# A helical minibinder against Immunity protein 26

We start with a helical minibinder of 63 residues that has no well-defined seat on its target, Immunity protein 26 from Pseudomonadota.

Target, possibly one domain of the protein: MNGARVTKNGSSRRQAPRAGDVFAIPLRARGYGFGRLLYLDGRWRLAEFFACFRKTPEFSNDILEAHRAMPVHNIVTLPIESGDWPVVARNTDVSSIDLESLKFYRGLKGARSSVELNGTSEAITEQAAANMASSMPQFPEYISDVLFEKLDELGITNAD

Starting design: MTEQEQYFANVIEAYIEELYDNTRAFEAILEADPDDEDTAEKAQEIRDLASDLETFLERVAAA

Structure prediction before any mutation:
């Protein structure tokens, strides 16, 4: 426990993102999407994203029961750390997630490979790569745009 | 360097590694067709970009 500090406000704000954190993503000033961190190691920060859209950034268990809006992505977690994507639940159970089965693409078009967390890599076709997220950490604006597009395609971005 | 700055450096390092790996793919193409000047130029541009990013990271880490 190294996070506690005394400040002028008498509190420490900093907390490292952890697997099992559920976070809310403000989308287009219309409401919130939700994601969950699954795995963090070095440059890998993997998240899943739920097919749900809410007016407020409040957790409820039915969020975890929603289908997934998109494949697991490697993300840049800065907005989670800053609070722009507030953590709304902690210590949720991710032990059932089969991390060994996750595959991501890398490399240039025409020279794609799949990569797994254990370092296994193999050449793949463009068709196979089209079904994967990139192994590169994706920036928050991209994640927000893709998530909103997926939720909008599902017809659920009208959170009244 | 703060934890957040170190994380950013790790993300940038991931992109540097991807750029260098991409030049290795170009090198394989050039092995099959050594006179492909367009591929050679692209490979060199990517190497230069990767080198510039490494130099940038070294400056940030030294601060």
């Amino acid at each position: 426990m190294n996070g506690a500090r005394v400040t002028k406000n008498g509190s420490s704000r900093r907390q490292a993102p952890r697997a099992g954190d559920v976070f809310a993503i403000p989308l287009r000033a219309r409401g919130y999407g939700f994601g969950r961190l699954l795995y963090l190691d070095g440059r890998w920060r993997l998240a899943e994203f739920f097919a749900c859209f809410r007016k407020t950034p409040e957790f409820s268990n039915d969020i975890l029961e929603a289908h997934r809006a998109m494949p697991v992505h490697n993300i840049v977690t800065l907005p989670i750390e800053s609070g722009d994507w507030p953590v709304v639940a902690r210590n949720t159970d991710v032990s059932s997630i089969d991390l060994e089965s996750l595959k991501f693409y890398r490399g240039l078009k025409g020279a794609r490979s799949s990569v797994e967390l254990n370092g296994t890599s193999e050449a793949i076709t463009e068709q196979a790569a089209a079904n994967m997220a990139s192994s590169m950490p994706q920036f928050p604006e991209y994640i927000s745009d893709v998530l909103f597009e997926k939720l909008d395609e599902l017809g659920i971005t009208n959170a009244d | 360097m703060t934890e957040q700055e170190q994380y950013f450096a790790n993300v940038i390092e991931a992109y540097i590694e991807e750029l260098y790996d991409n030049t290795r793919a170009f090198e394989a193409i050039l092995e099959a067709d050594p006179d492909d000047e367009d591929t050679a130029e692209k490979a060199q541009e990517i190497r230069d970009l990767a080198s510039d990013l490494e130099t940038f990271l070294e400056r940030v880490a030294a601060a």

Every structure and verdict here comes from computation, with no affinity measured. Each design mutates the current lead and is compared with it. Residues belong to the binder unless I call them the target's.

## The first helix and the target's Arg43

When Asn10Asp and Lys42Gln are modeled together, the complex is stabilized. A definite pose appears, with Asp10, on the first helix, against the target's Arg43, where a negative charge plausibly suits. Gln42, on the second helix, makes no lasting contact. We cannot divide the credit, and both mutations carry forward in the current lead.

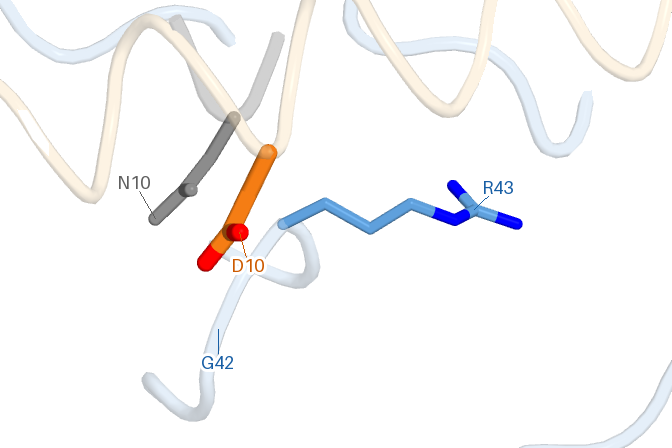
Asn10Asp beside the target's Gly42 and Arg43, with the old side chain gray, the new one orange and target residues blue. Here and below, any dashes link polar atoms that lie close in one sampled model; the text follows the consensus of the predictions, so the two can differ.

The Ala14Gln and Asn22Phe variant looks, in prediction, like a far worse binder than the current lead. Ala14 lies against the target's Arg43 and Asn22 against its Leu108. Both replacements are larger and might crowd the interface, but the model can no longer place the binder.

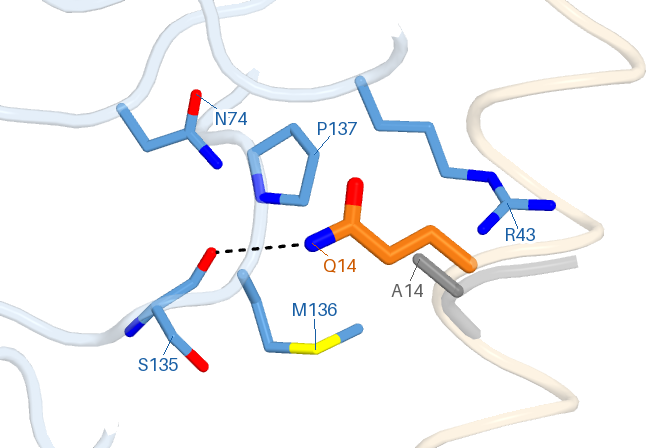
Ala14Gln near the target's Arg43, Met136 and Pro137.

If we introduce Tyr7Trp and Glu27Asp, the computed verdict is severe impairment. The pose becomes uncertain. Tyr7 rests on the target's Arg45 and hydrogen-bonds to its backbone at Ile75 and Thr77. Tryptophan is bulkier and has no hydroxyl, making it a likelier cause than the mutation at Glu27, which has no steady partner.

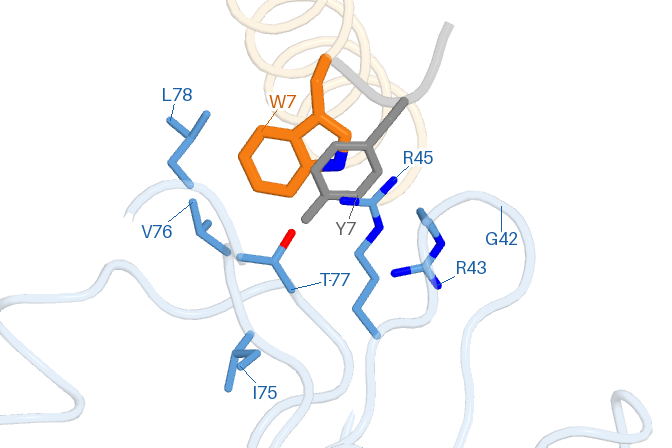
Tyr7Trp near the target's Arg45, Ile75 and Thr77.

## The tyrosines and the target's backbone

The predicted consequence of Asp10Asn, Tyr15Phe and Asn22His is greatly weakened binding. Tyr15 lies on the target's Met136 and Phe139 and hydrogen-bonds to the backbone of its Pro137. Phenylalanine lacks the hydroxyl for that bond. We also lose the charge beside the target's Arg43 and alter the contact with its Leu108, so the unresolved pose has several possible causes.

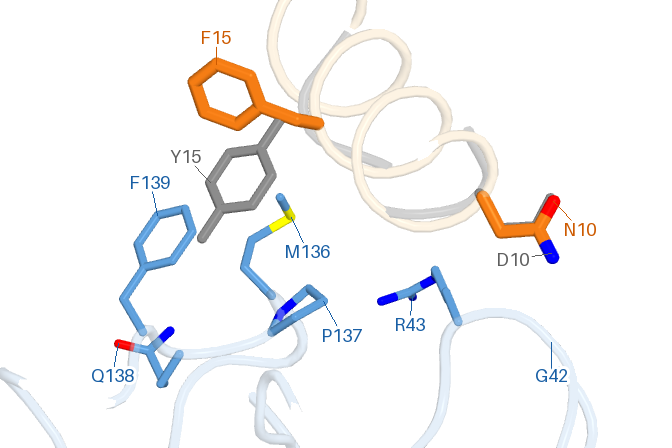
Tyr15Phe and Asp10Asn with the target's Arg43, Met136, Pro137 and Phe139.

If we make Val11Arg and Tyr15Phe, binding is likely to be much poorer. No reliable placement emerges. The Tyr15 hydroxyl goes again, and the compact, nonpolar Val11, which sits on the target's Pro137, becomes a long, charged residue that probably fits there badly.

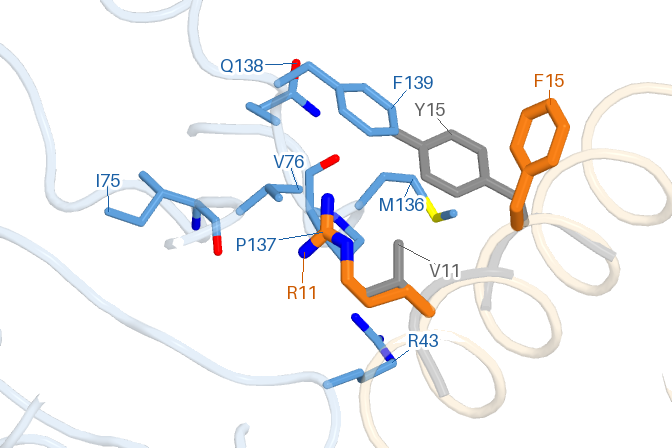
Tyr15Phe and Val11Arg, laid onto the earlier design's pose, near the target's Arg43, Pro137 and Phe139.

Modeling Tyr7Leu, Glu18Asp and Ala25Tyr strongly destabilizes the complex. The pose is lost. Leucine cannot supply Tyr7's hydrogen bonds. Glu18 forms a salt bridge with the target's Arg106, hydrogen-bonds to its Gly107 backbone and touches its Met136, and aspartate may be too short for that job. Ala25, which grazes the target's Leu108 and Ala111, also gains a large ring.

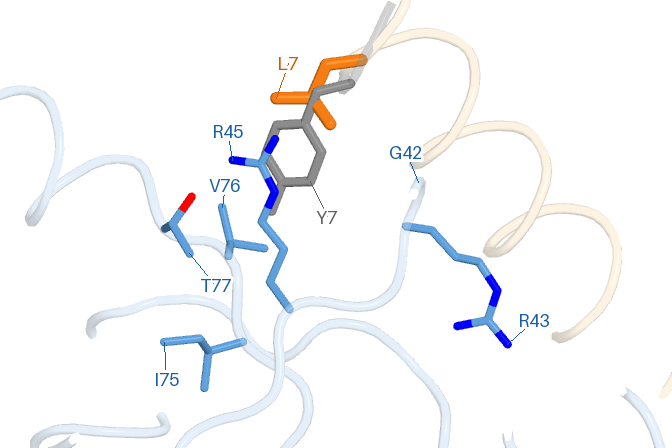
Tyr7Leu, laid onto the earlier design's pose, near the target's Arg45, Ile75 and Thr77.

## The target's Leu78 and Arg106

With Phe8Asp and Glu17Lys, the model sees a far worse binder than the current lead. It finds no clear seat. Phe8 covers the target's Leu78, a nonpolar partner for which aspartate is ill suited. Glu17 just brushes the target's Arg106, which could repel a lysine.

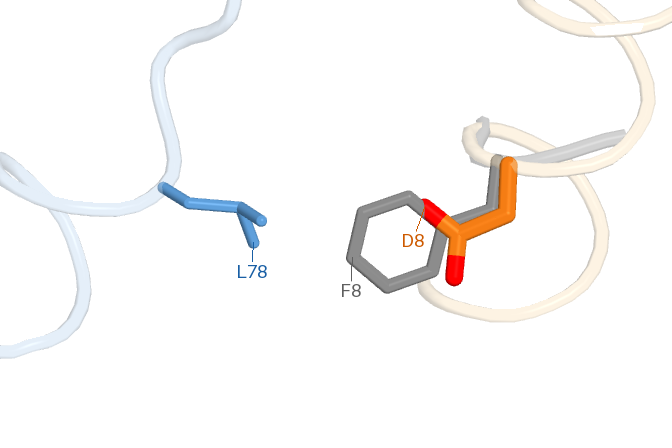
Phe8Asp, laid onto the earlier design's pose, beside the target's Leu78.

For Ala14Gln, Asp21Lys and Ala25Val, the predicted verdict is impairment. Asp21 forms a salt bridge with the target's Arg106, and lysine reverses its charge. The alanines beside the target's Arg43 and Leu108 also grow. With the pose uncertain, both repulsion and crowding remain possible.

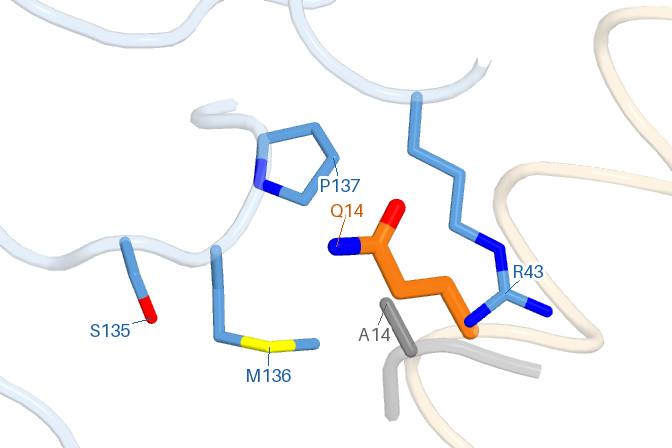
Ala14Gln near the target's Arg43, Ser135 and Pro137.

The expected consequence of Val11Leu, Glu18Asn and Phe26Pro is weakened binding. The binder has no settled position. Leucine adds bulk at the target's Pro137, and asparagine cannot form a salt bridge with its Arg106. Proline removes a ring from the target's Leu108 and may kink the first helix.

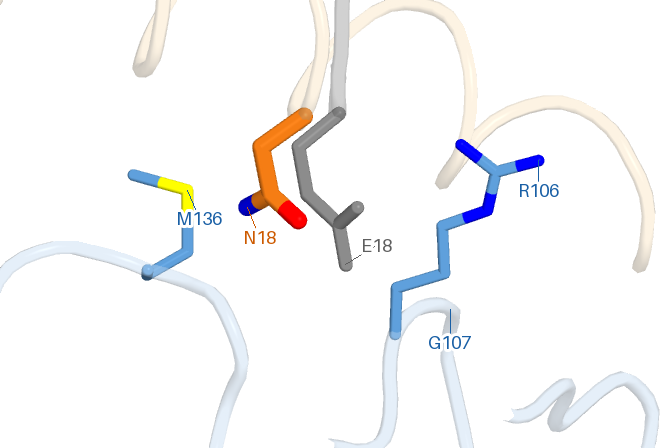
Glu18Asn near the target's Arg106, Gly107 and Met136.

## The groove at the target's Ile75 and Thr77

If Tyr7Trp and Glu17Gln are made, binding is likely to be far poorer. Again the pose dissolves. Glu17 has only a marginal contact with the target's Arg106, so I suspect the loss of Tyr7's hydrogen bonds, though the missing charge could contribute.

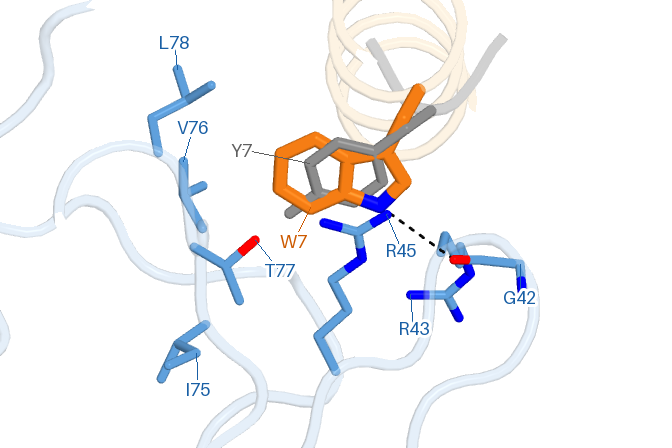
Tyr7Trp with the target's Arg45, Val76 and Thr77.

When Tyr7Ile and Asp10Asn are modeled, the complex is heavily destabilized. No dependable pose remains. Isoleucine offers neither a ring for the target's Arg45 nor a hydroxyl for its backbone, while asparagine removes the charge facing its Arg43.

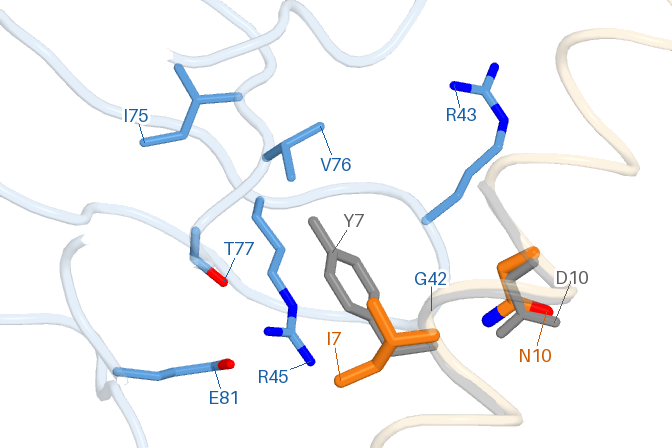
Tyr7Ile and Asp10Asn, laid onto the earlier design's pose, near the target's Arg43, Arg45 and Thr77.

## The target's loops from Arg106 to Phe139

The Phe8Met and Asn22Trp variant looks, in prediction, like a better binder than the current lead. Met8 keeps the contact with the target's Leu78. Trp22 covers the target's Gly107 as well as its Leu108, and Asp21 now lies against its Arg106. Broader coverage of this loop may help, though neither mutation is tested alone. Both carry forward in the current lead.

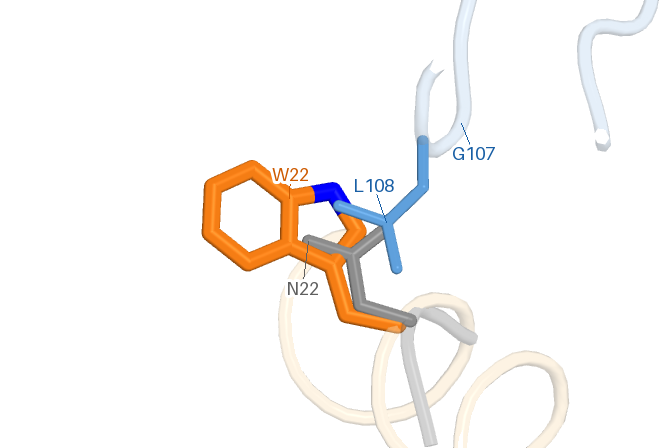
Asn22Trp beside the target's Gly107 and Leu108.

If we introduce Asp10Pro and Glu17Gly, the computed verdict is severe impairment. The pose is lost. Asp10 touches the target's Arg43, and in the current lead Glu17 forms a salt bridge with that arginine and a backbone hydrogen bond to the target's Arg106. Both acids disappear, and both replacements tend to destabilize helices.

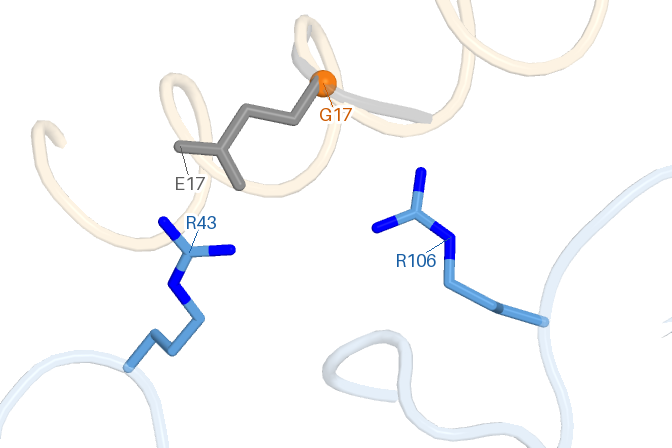
Glu17Gly, laid onto the earlier design's pose, near the target's Arg43 and Arg106.

The predicted consequence of Tyr15Phe and Trp22Gln is much weaker binding. Placement becomes unreliable. We remove the hydroxyl that bonds to the target's Pro137 backbone and the large ring over its Gly107 and Leu108. This pair alone cannot tell us which matters.

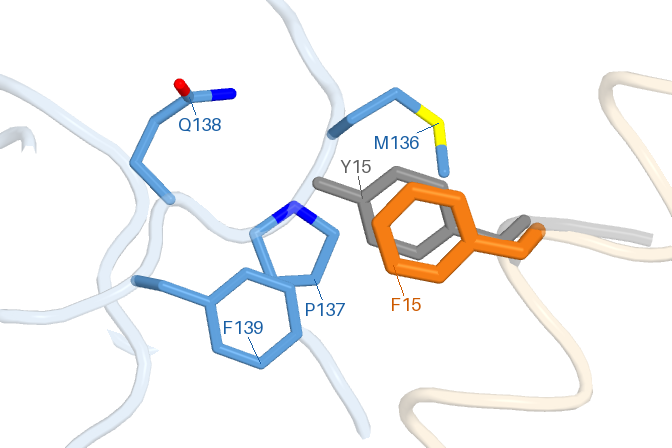
Tyr15Phe near the target's Met136, Pro137 and Phe139.

If we make Tyr7Glu, Asp10Ser and Asp21Asn, binding is likely to be much poorer. The model cannot settle on a pose. Glutamate replaces the ring lying on the target's Arg45 and Val76, and the acids facing its Arg43 and Arg106 turn neutral. A new negative charge at position 7 apparently does not compensate.

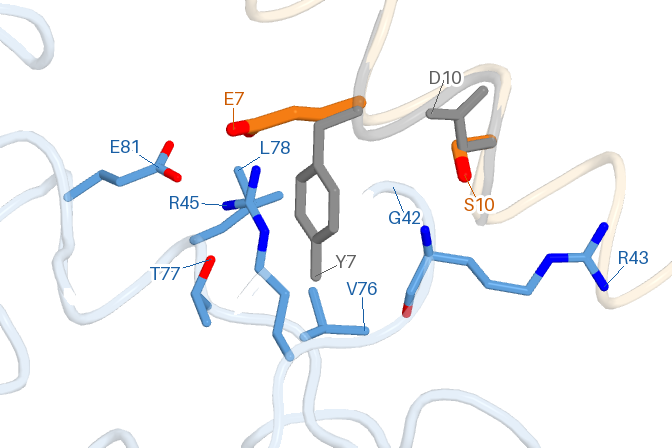
Tyr7Glu and Asp10Ser, laid onto the earlier design's pose, near the target's Arg43, Arg45 and Thr77.

When Ala14Gly and Asp21Ser are modeled, the complex is destabilized. Gly14 only skims the target's Arg43 and Met136, and Ser21 hardly reaches its Arg106. Met8 picks up the target's Val76, but Glu17 loses its backbone hydrogen bond. The smaller residues seem to leave a looser fit.

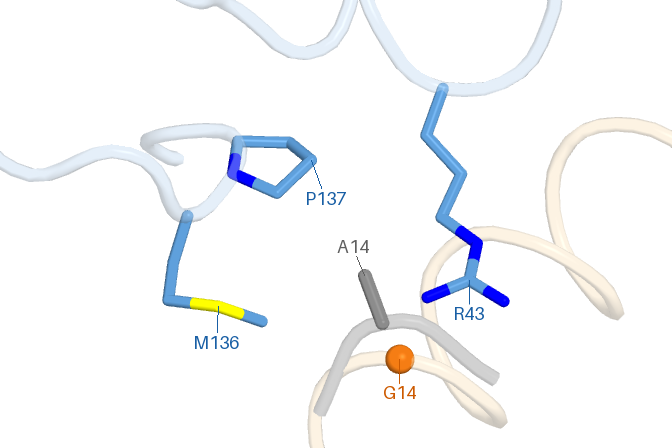
Ala14Gly near the target's Arg43, Met136 and Pro137.

The Tyr15Phe, Trp22Ala and Ala32Glu variant is predicted to be a far worse binder than the current lead. Phe15 still touches the target's Met136 and Phe139 but loses Pro137, hydrogen bond included. Ala22 reaches only the target's Leu108, and position 32 stays out of contact. Although Ala14 gains the target's Met136, Glu17, Glu18 and Asp21 all lose interactions with its Arg106, suggesting that these neighboring contacts depend on one another.

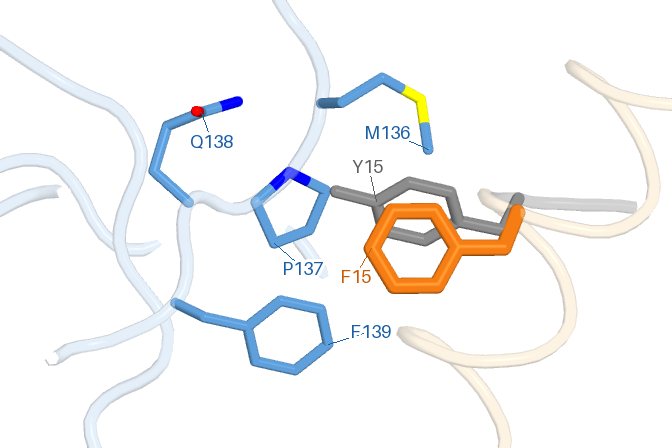
Tyr15Phe with the target's Met136, Pro137 and Phe139.

For Glu3Ala, Asp10Lys and Glu18Asp, the computed verdict is impairment. Position 3 has no steady contact either way. Lys10 touches the target's Gly42 and Arg43, bringing like charges together. Asp18 keeps the target's Met136 but loses its Arg106 and Gly107, probably for lack of reach. Glu17, Asp21 and Trp22 also lose contacts there, and Arg24 now sits uncomfortably near the target's Arg106.

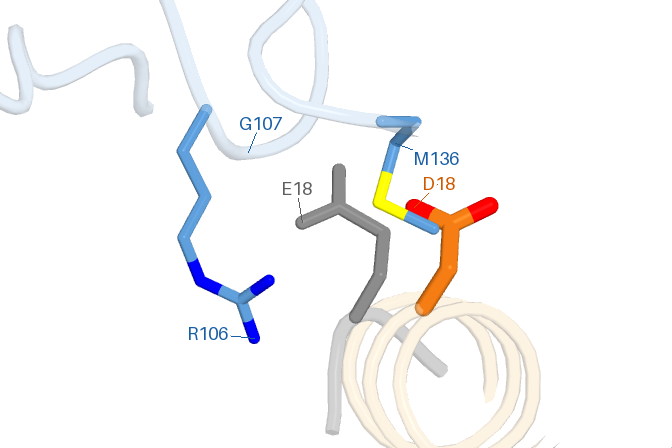
Glu18Asp near the target's Arg106, Gly107 and Met136.

The predicted consequence of Ala9Leu, Ile16Val and Trp22Gln is greatly strengthened binding. Positions 9 and 16 make no steady target contact before or after, and Gln22 covers the target's Gly107 and Leu108 as tryptophan does. The pose shifts: Asp10 gains the target's Gly42, and Asp38, on the second helix, forms a salt bridge with its Lys109. Gln4 and Met8 leave the target's Leu78, and Tyr15 leaves its Phe139.

The mutated residues' own contacts do not explain the gain, and all three mutations carry forward together. Gln22 is evidently tolerated, which points to Tyr15Phe as the likelier liability in their earlier pairing.

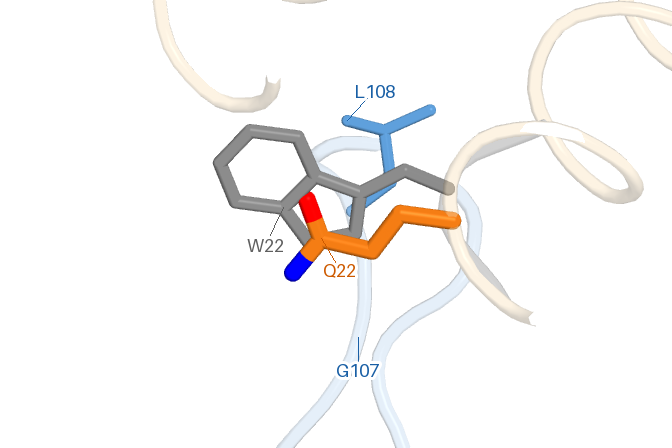
Trp22Gln beside the target's Gly107 and Leu108.

## The whole interface

This last design is the best overall, predicted to bind far better than the start and with a confidently modeled interface. It carries Phe8Met, Ala9Leu, Asn10Asp, Ile16Val, Asn22Gln and Lys42Gln.

Final design: MTEQEQYMLDVIEAYVEELYDQTRAFEAILEADPDDEDTAEQAQEIRDLASDLETFLERVAAA

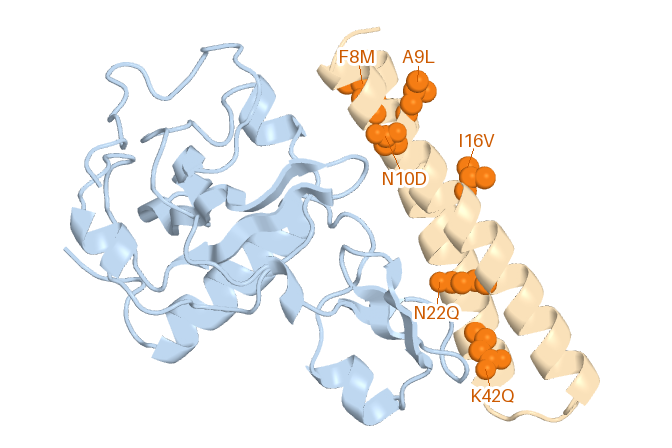
The final complex, with the target pale blue, the binder pale orange and side chains that differ from the start as orange spheres.

So what does this target want? Because the mutations come in groups, we must infer from patterns. The predictions favor tyrosines at positions 7 and 15, whose rings cover the target's surface while their hydroxyls can bond to its backbone. Every design replacing either fares much worse.

They also favor acids facing the target's arginines: Asp10 at Arg43, and Glu18 and Asp21 at Arg106. Compact Val11 and Ala14 suit the target's Pro137 and Arg43. Glutamine or tryptophan at position 22 can cover its Gly107 and Leu108, with Phe26 alongside.

The second helix completes the modeled interface, though most of it goes untested. Asp38, Glu41 and Glu45 pair with the target's Lys109 and Arg112, while Gln42 bonds to its Lys109 backbone and Ile46 meets its Leu108. Phe56 covers the target's Val76, Leu78 and Phe139, and Arg59 pairs with its Glu141.

Above all, the predictions favor keeping both tyrosines and the full reach of Glu18, and avoiding lysines opposite the target's arginines, added bulk at positions 11 and 14, and proline or glycine within the first helix.